User: My target is an SCP orthologue domain-containing protein from Actinomycetes, possibly just one domain of it.

Target: MRRAPDGATVRAAVEEVAPWLDDDEVDAPGRSALAAAVRATAAVLAAELPGRAVEVRVPPFAAVQCIEGPRHTRGTPPNVVETDARTWLELATGRRSWQSAVSAGLVRASGTRAGEVASGLPVVRPGTRDWGHGGPGTYTRTAPPGSVRADRPEP

Starting minibinder, 67 residues: MKYLIKIYPIYDQEDDEEKLISGVKEEKIIGGNIVTKNLYTKSVKLTKENVIKSIEEFLEFVKKLLQ

Folding the sequences together gives this model.
């Protein structure tokens, strides 16, 4: 049984990486800071949406399972969400919407239930960001210009 | 369309251990959006034995895919 970290631990880890999340010109955090932030936020998601129907992968730092329902059985592709650390942290903190991330290829979601992960995002609660839950326009008010637009390669 | 072919380590918080993930995804642009489908995914405990077995199985899948 895995417990979520306490809220102060999650907020501290997120605060360590937040300057980078808010500004592309800021140097990326070191591996230790990234690992702490990714693992803490992934653990909150897993605790709030417990289950084994969907696997969330943020390589190399964290894989967690979430969402109640039948487990993946042999011969059936699992419900998988895969993304890099920056995109994960943007989603976890409400800086980027799920739809934007998926349509830009920043989150690779596969399986009919993988999209249910969006119902647990963001995982950072009031006291750090007081957004409640995101509507389409919410993220544009707090994000740097252009950061919420789809960033997809031209065909 | 393109294939994303990956094998990588990851820390699995559920099992509190390192895993090796091998996977192939198909990626397409549909209606201006990037759509991804898992064609293959496998997760095993990261051990010398499992690395070898996973590479062998992964190669077999990739060979069939690219025929």
């Amino acid at each position: 049984m895995r417990r979520a970290p306490d809220g102060a631990t999650v907020r501290a880890a997120v605060e360590e990486v937040a300057p980078w999340l808010d500004d592309d010109e800021v140097d990326a955090p070191g591996r230790s800071a990234l690992a702490a932030a990714v693992r803490a936020t992934a653990a909150v998601l897993a605790a709030e949406l417990p289950g084994r129907a969907v696997e969330v992968r943020v390589p190399p730092f964290a894989a967690v399972q979430c969402i109640e329902g039948p487990r993946h059985t042999r011969g059936t592709p699992p419900n998988v969400v895969e993304t890099d650390a920056r995109t994960w942290l943007e989603l976890a903190t409400g800086r980027r919407s799920w739809q934007s991330a998926v349509s830009a290829g920043l989150v690779r979601a596969s399986g009919t239930r993988a999209g249910e992960v969006a119902s647990g995002l963001p995982v950072v609660r009031p006291g750090t960001r007081d957004w409640g839950h995101g509507g389409p326009g919410t993220y544009t008010r707090t994000a740097p210009p252009g950061s919420v637009r789809a960033d997809r390669p031209e065909p | 369309m393109k294939y994303l072919i990956k094998i990588y380590p990851i820390y699995d918080q559920e099992d509190d251990e390192e895993k090796l993930i091998s996977g192939v995804k198909e990626e397409k642009i549909i209606g201006g959006n990037i759509v991804t489908k898992n064609l293959y995914t496998k997760s095993v405990k990261l051990t010398k034995e499992n690395v070898i077995k996973s590479i062998e199985e992964f190669l077999e899948f990739v060979k069939k895919l690219l025929q």

Where is the site?

Model: It spans the target's strand residues E55, R57, F61 to Q65, E82 and R108 to S110, the P59/P60 loop, and a helix bearing R39 and A43. The binder meets it with three strands and a loop, pairing backbones at target A63. All structures here are computed, and binding changes express a model's assessment of each interface, not a measurement.

User: The first round is K6Q/Q13M/E14N. On the binder's first strand, K6 pairs with target E82 near R108. In the following loop, Q13 touches target R39 and V64, and E14 pairs with target R52. What happens?

Model: Predicted affinity increases, and this becomes the parent, the best design so far, on which new mutations are made. M13 reaches target A43 and A62 as well, while Q6 hydrogen-bonds to target E82 and N14 to the Q65 backbone. Filling a nonpolar patch and easing repulsion from R108 may both help.

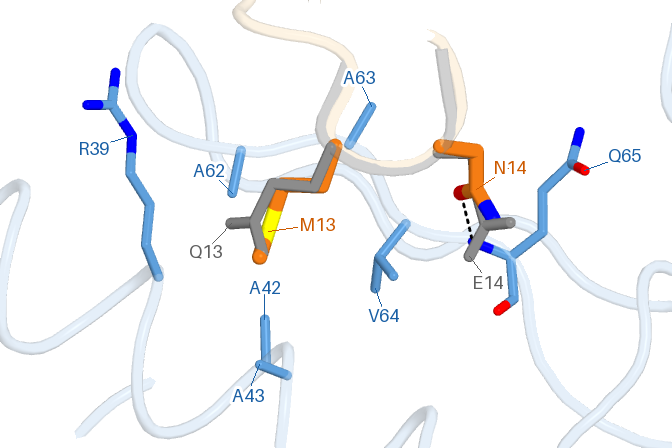
Q13M/E14N beside target R39, A43, V64 and Q65, with old side chains gray, new ones orange and target residues blue. In every panel, a dashed line is a polar contact in that particular model; the text follows the consensus of the predictions, so the two can differ.

User: What about K2R/T41D/S54A? Third-strand T41 hydrogen-bonds to target R57; K2 and helical S54 have no steady partner.

Model: Binding is predicted to improve, so all three join the parent. D41 forms a salt bridge with target R57, the likeliest benefit, though it isn't isolated. Binder R2 sits near the like-charged target R108, and A54 stays clear of the interface.

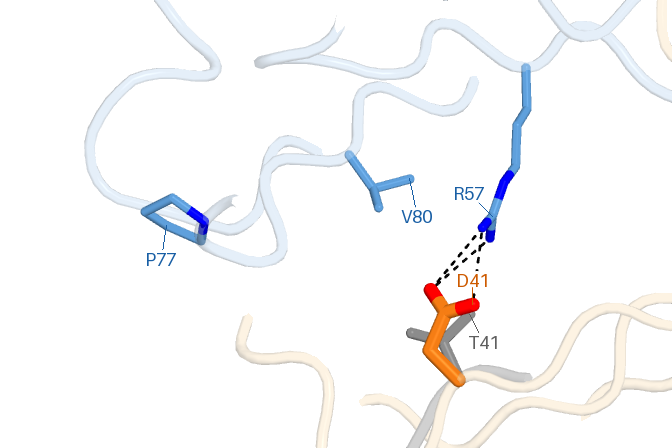
T41D with target R57, P77 and V80.

User: And L4Q/K37N/D41Q? Besides D41's bridge, first-strand L4 rests against target R108, and K37 grazes target S110.

Model: A predicted loss, so the parent stays. Q41 only hydrogen-bonds to target R57, Q4 hardly reaches R108, and N37 has no steady contact. Giving up charge pairing and nonpolar contact could explain it.

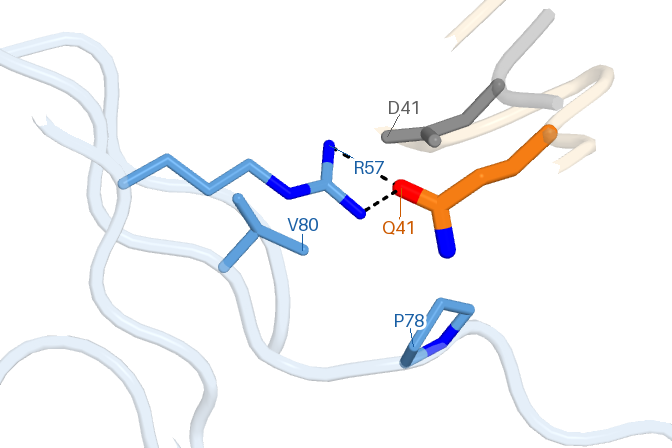
D41Q with target R57, P78 and V80.

User: Next is P9M/I10N/E27Q. Binder P9 skims the target prolines, I10 lies across target R57, P59, P60, A62 and A63, and second-strand E27 pairs with target R108.

Model: Predicted binding is essentially unchanged, and the parent is kept. N10 still touches the prolines and hydrogen-bonds to the target backbone at F61 and A62, perhaps compensating for lost packing. M9 remains peripheral, and Q27 gives up the bridge.

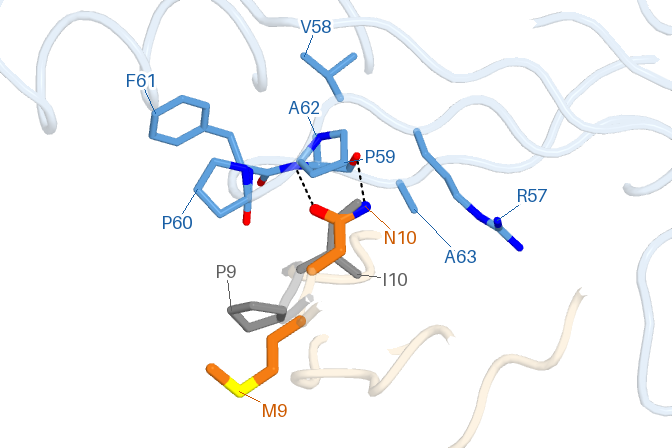
I10N/P9M along target R57 to A63.

User: How does N14Q/N38F/D41W fare? Binder N14 holds target Q65, third-strand N38 hydrogen-bonds to S110, and D41 pairs with R57.

Model: Predicted affinity falls sharply. Q14 keeps its hydrogen bond, F38 touches target V80 and S110, and W41 lies against target R57, T76 and P77. The added bulk apparently can't replace the polar interactions, particularly the salt bridge.

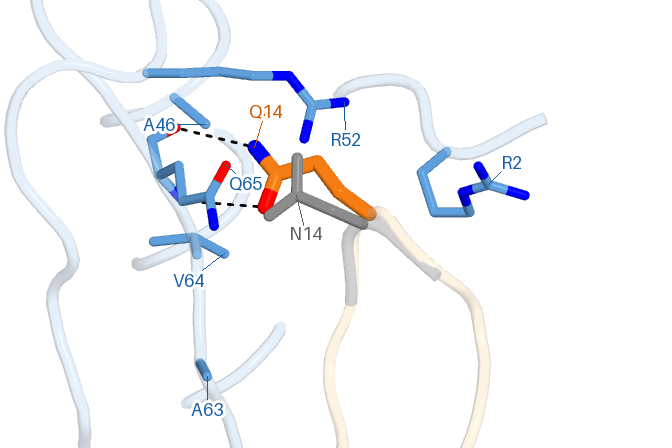
N14Q near target R52, V64 and Q65.

User: Q6H/Y11K/D12F changes the first strand. Q6 bonds to target E82, Y11 leans on R39 and pairs backbones with P60 and A63, and D12 sits near target E55.

Model: This variant is predicted to bind worse. F12 gains contact with target E55 and A63 to Q65, but H6 lets go of E82. K11 loses the P60 bond and brings positive charge beside target R39, a plausible penalty.

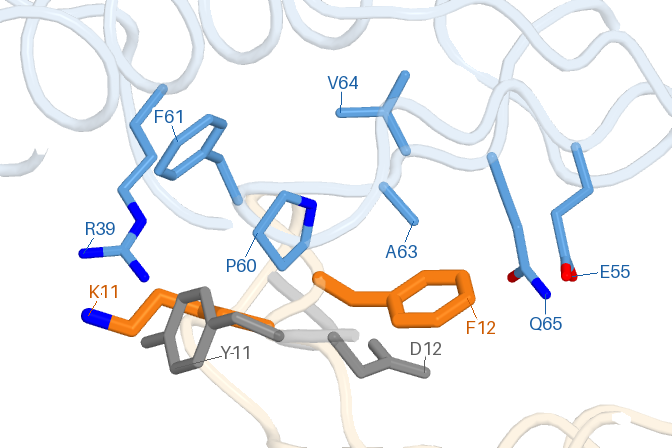
Y11K/D12F with target R39, E55, P60 and A63.

User: What of I10K/M13E/D41N? I10 covers the target prolines, M13 the patch around target A43, and D41 pairs with R57.

Model: The predicted loss is large, and no reliable pose emerges, so the new contacts are unknown. Charges on largely nonpolar surfaces and a neutralized position 41 are all suspects.

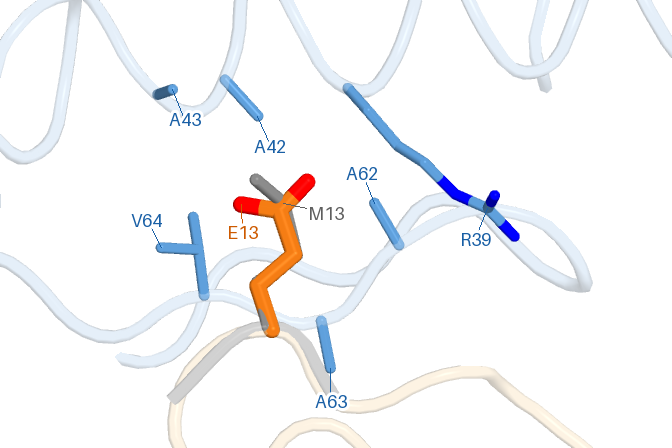
M13E laid onto the parent's pose, near target R39, A43 and V64.

User: Consider Y8F/N14D/N38I. First-strand Y8 touches target P59 and hydrogen-bonds to E82, while N14 and N38 bond to target Q65 and S110.

Model: Predicted affinity holds about level, and the parent stays. F8 retains P59, D14 keeps the Q65 bond and pairs with the target's R2, and I38 touches target V80 and S110. The hydrogen bonds from positions 8 and 38 seem dispensable, at least in this combination.

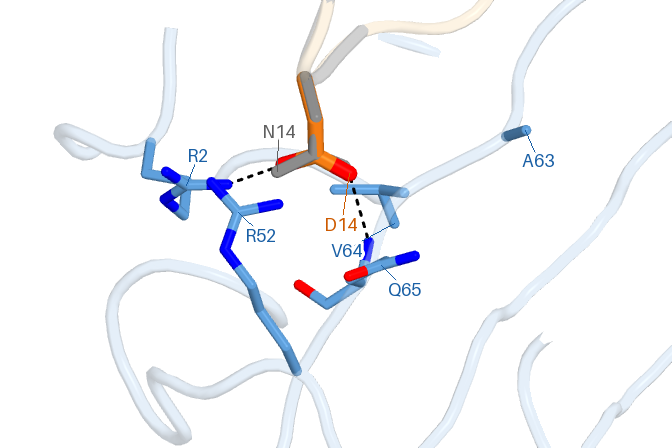
N14D with target R2, V64 and Q65.

User: And L4R/I10V/I21M? L4 contacts target R108, I10 the proline loop, and second-strand I21 target R57.

Model: Predicted binding is greatly reduced, with no trustworthy placement of the binder. R4 might repel target R108, and the shorter valine might cover less of the loop, but no contacts are available to confirm either.

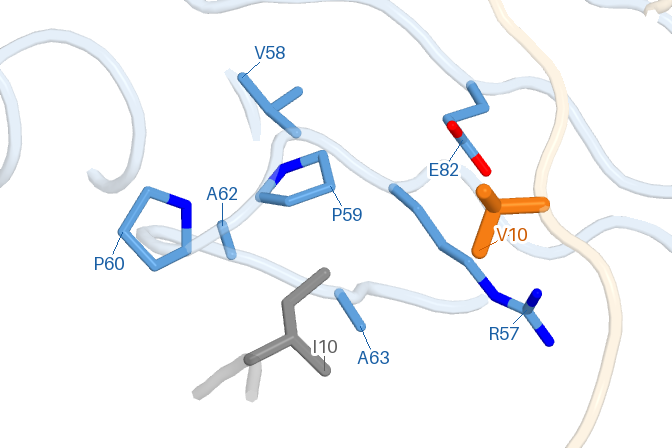
I10V laid onto the parent's pose, near target R57, P59 and P60.

User: What does Y8L/I10R/Y11W do? These first-strand residues line target P59, P60 and R39.

Model: It is predicted to bind much worse, and the pose is uncertain. An arginine at 10 could repel target R57, while the aromatic ring at 8 disappears and the one at 11 grows. Their effects can't be separated.

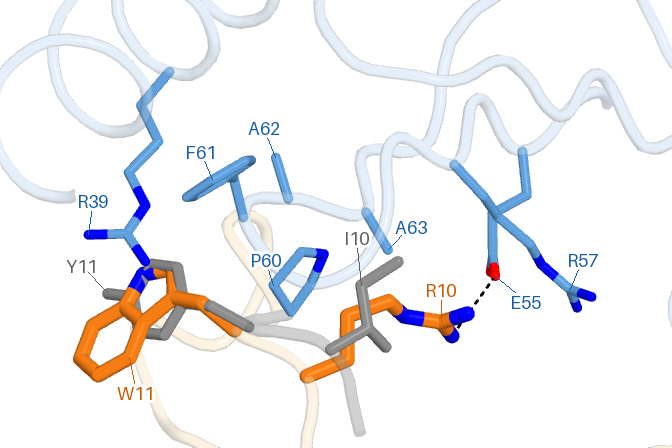
I10R/Y11W with target R39, R57 and P60.

User: Then M13R/E27R/D41E? M13 fills the patch by target A43, while E27 and D41 pair with target R108 and R57.

Model: There is a steep drop in predicted affinity. E41 preserves its bridge, but R27 now faces target R108 with like charge. R13 keeps target A43 and V64 yet loses R39 and A62. Repulsion and poorer packing probably outweigh the surviving bridge.

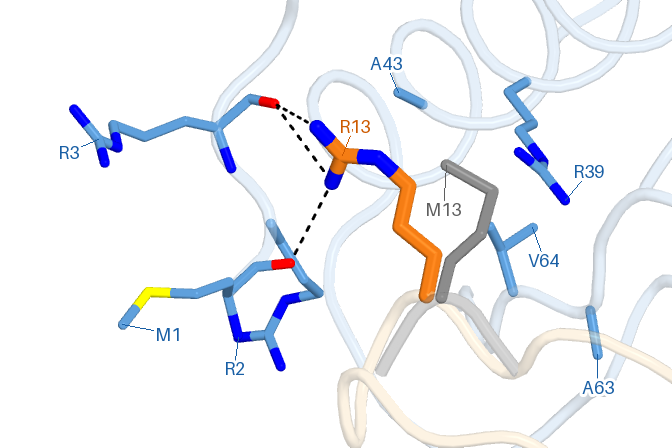
M13R with target R3, R39, A43 and V64.

User: How about I10F/Y11E/N14D? I10 spans target R57 to A63, Y11 meets R39, and N14 holds Q65.

Model: A large predicted loss. F10 touches only target P60 and A63, while E11 keeps the backbone bonds and R39 contact. D14 again pairs with the target's R2 and was tolerated earlier, so an ill-fitting ring at 10 or the missing tyrosine seems the likelier cause.

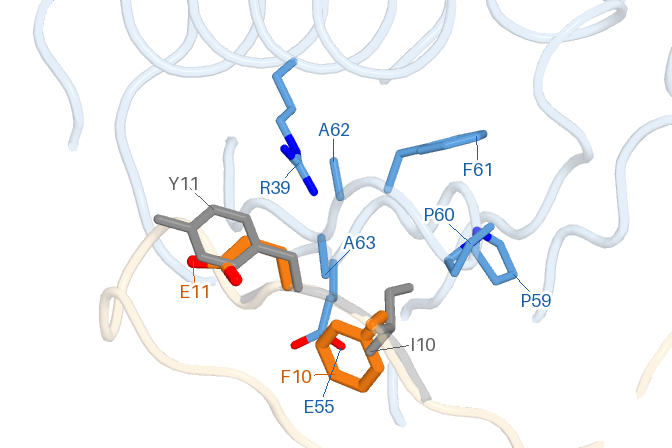
I10F/Y11E with target R39, P59, P60 and A63.

User: What follows from Y8K/Y11I/N14Y? The tyrosines rest on target P59 and R39, and N14 bonds to target Q65.

Model: Predicted binding is far weaker, and the model finds no dependable arrangement. Removing both aromatic rings may strip away too much packing, though that is conjecture without a pose.

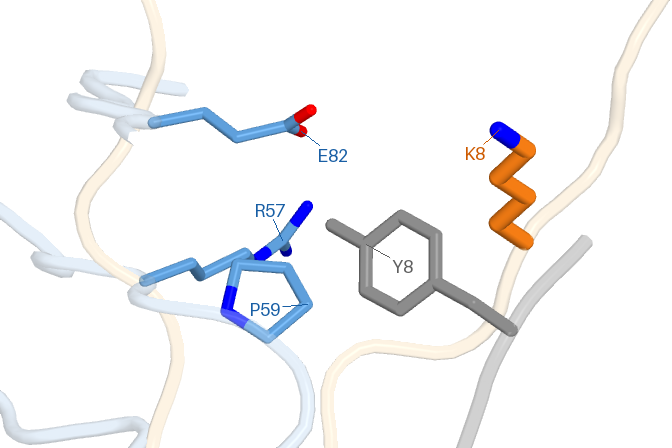
Y8K laid onto the parent's pose, near target R57, P59 and E82.

User: Take Y11E/N14E/K25D. Y11 and N14 meet target R39 and Q65, and second-strand K25 pairs with target E82 while touching R108.

Model: Predicted affinity decreases. The pose shifts, bringing the binder's N-terminus against target A150 and R152. E11 keeps its backbone bonds and E14 pairs with target R52, but D25 loses the E82 bridge, which may contribute.

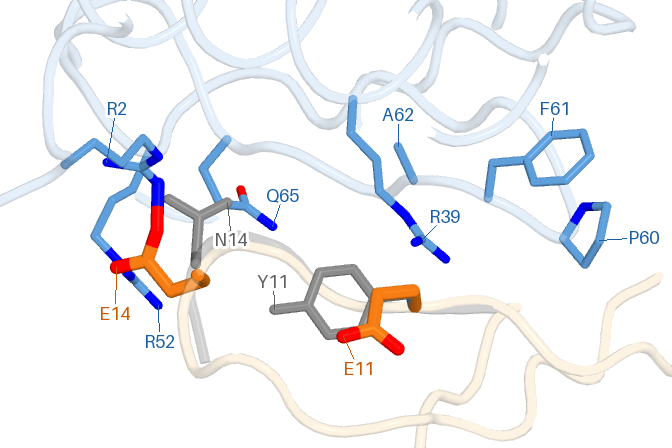
Y11E/N14E near target R39, R52 and Q65, with the parent laid onto the variant's pose.

User: And Y11H/K25E/E27D? Y11 leans on target R39, and K25 and E27 pair with target E82 and R108, respectively.

Model: The prediction is for reduced binding. H11 preserves the tyrosine's contacts, and E25 and D27 both pair with target R108. However, E25 also sits near target E82, so attraction turning into repulsion is a reasonable explanation.

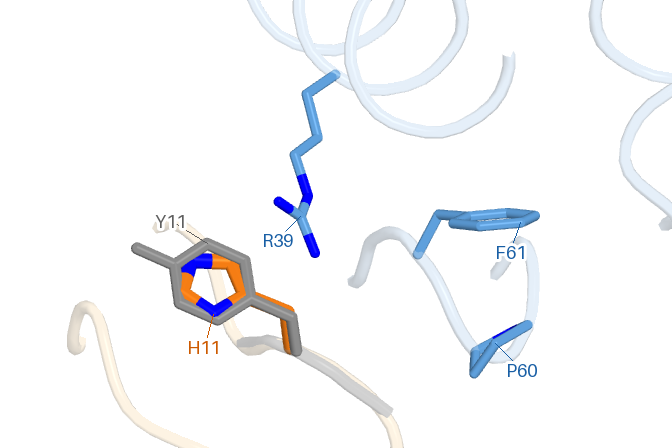
Y11H with target R39, P60 and F61.

User: What about Q6R/M13D/K25D? Q6 and K25 both engage target E82, and M13 covers target R39, A43, A62 and V64.

Model: It is predicted to bind worse. R6 pairs with target E82 but lies near R57 and R108, and D25 loses its bridge. D13 keeps only target V64 and the A63 backbone bond. Crowded positive charge and lost packing could both matter.

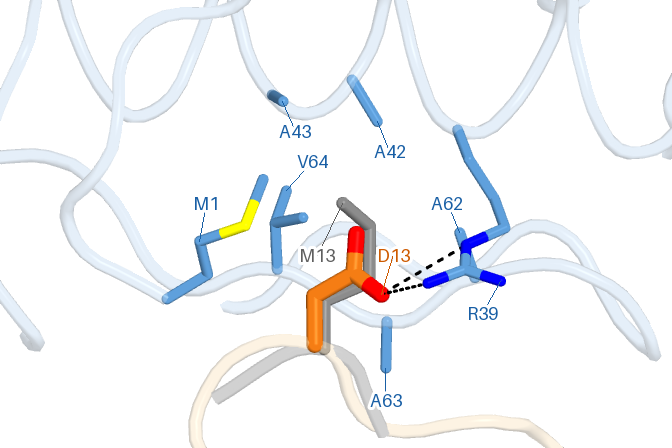
M13D with target R39, A43, A62 and V64.

User: Which design comes out best overall?

Model: The parent from round two, carrying K2R/K6Q/Q13M/E14N/T41D/S54A. It is predicted to bind far better than the start, with a confidently modelled interface.

Final sequence: MRYLIQIYPIYDMNDDEEKLISGVKEEKIIGGNIVTKNLYDKSVKLTKENVIKAIEEFLEFVKKLLQ

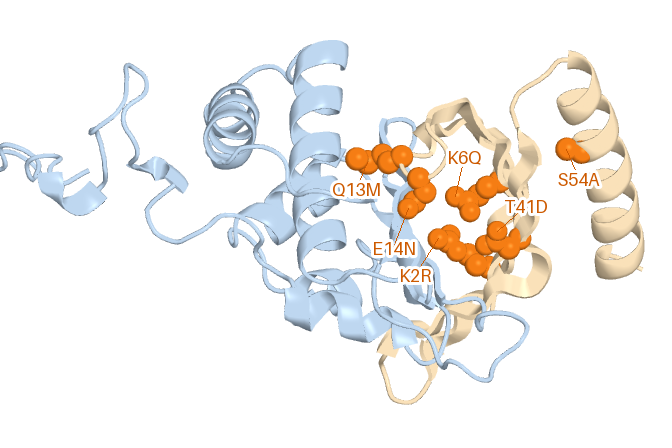
The final complex, with the target pale blue, the binder pale orange and side chains that differ from the start as orange spheres.

User: So what does this target want from a binder?

Model: The predictions favor a strand and loop that pair backbones with target P60 and A63 and cover the nonpolar surface nearby. On the binder, that means an aromatic ring at 8 against target P59, isoleucine at 10 over the prolines, tyrosine at 11 beside R39, and methionine at 13 on A43, A62 and V64. Asparagine at 10 is tolerated in one combination, apparently through backbone hydrogen bonds.

Around that core, they favor aspartate at 41 for target R57, lysine at 25 and neutral glutamine at 6 for E82, and asparagine or aspartate at 14 for Q65. Positions 27 and 38 seem more forgiving.

They disfavor charged residues at 10, 11 and 13, bulky rings at 10 or 41, acids at 25, and arginine at 4, 6 or 27 near target R108. Because every round changes several residues together, these preferences are inferences rather than isolated effects.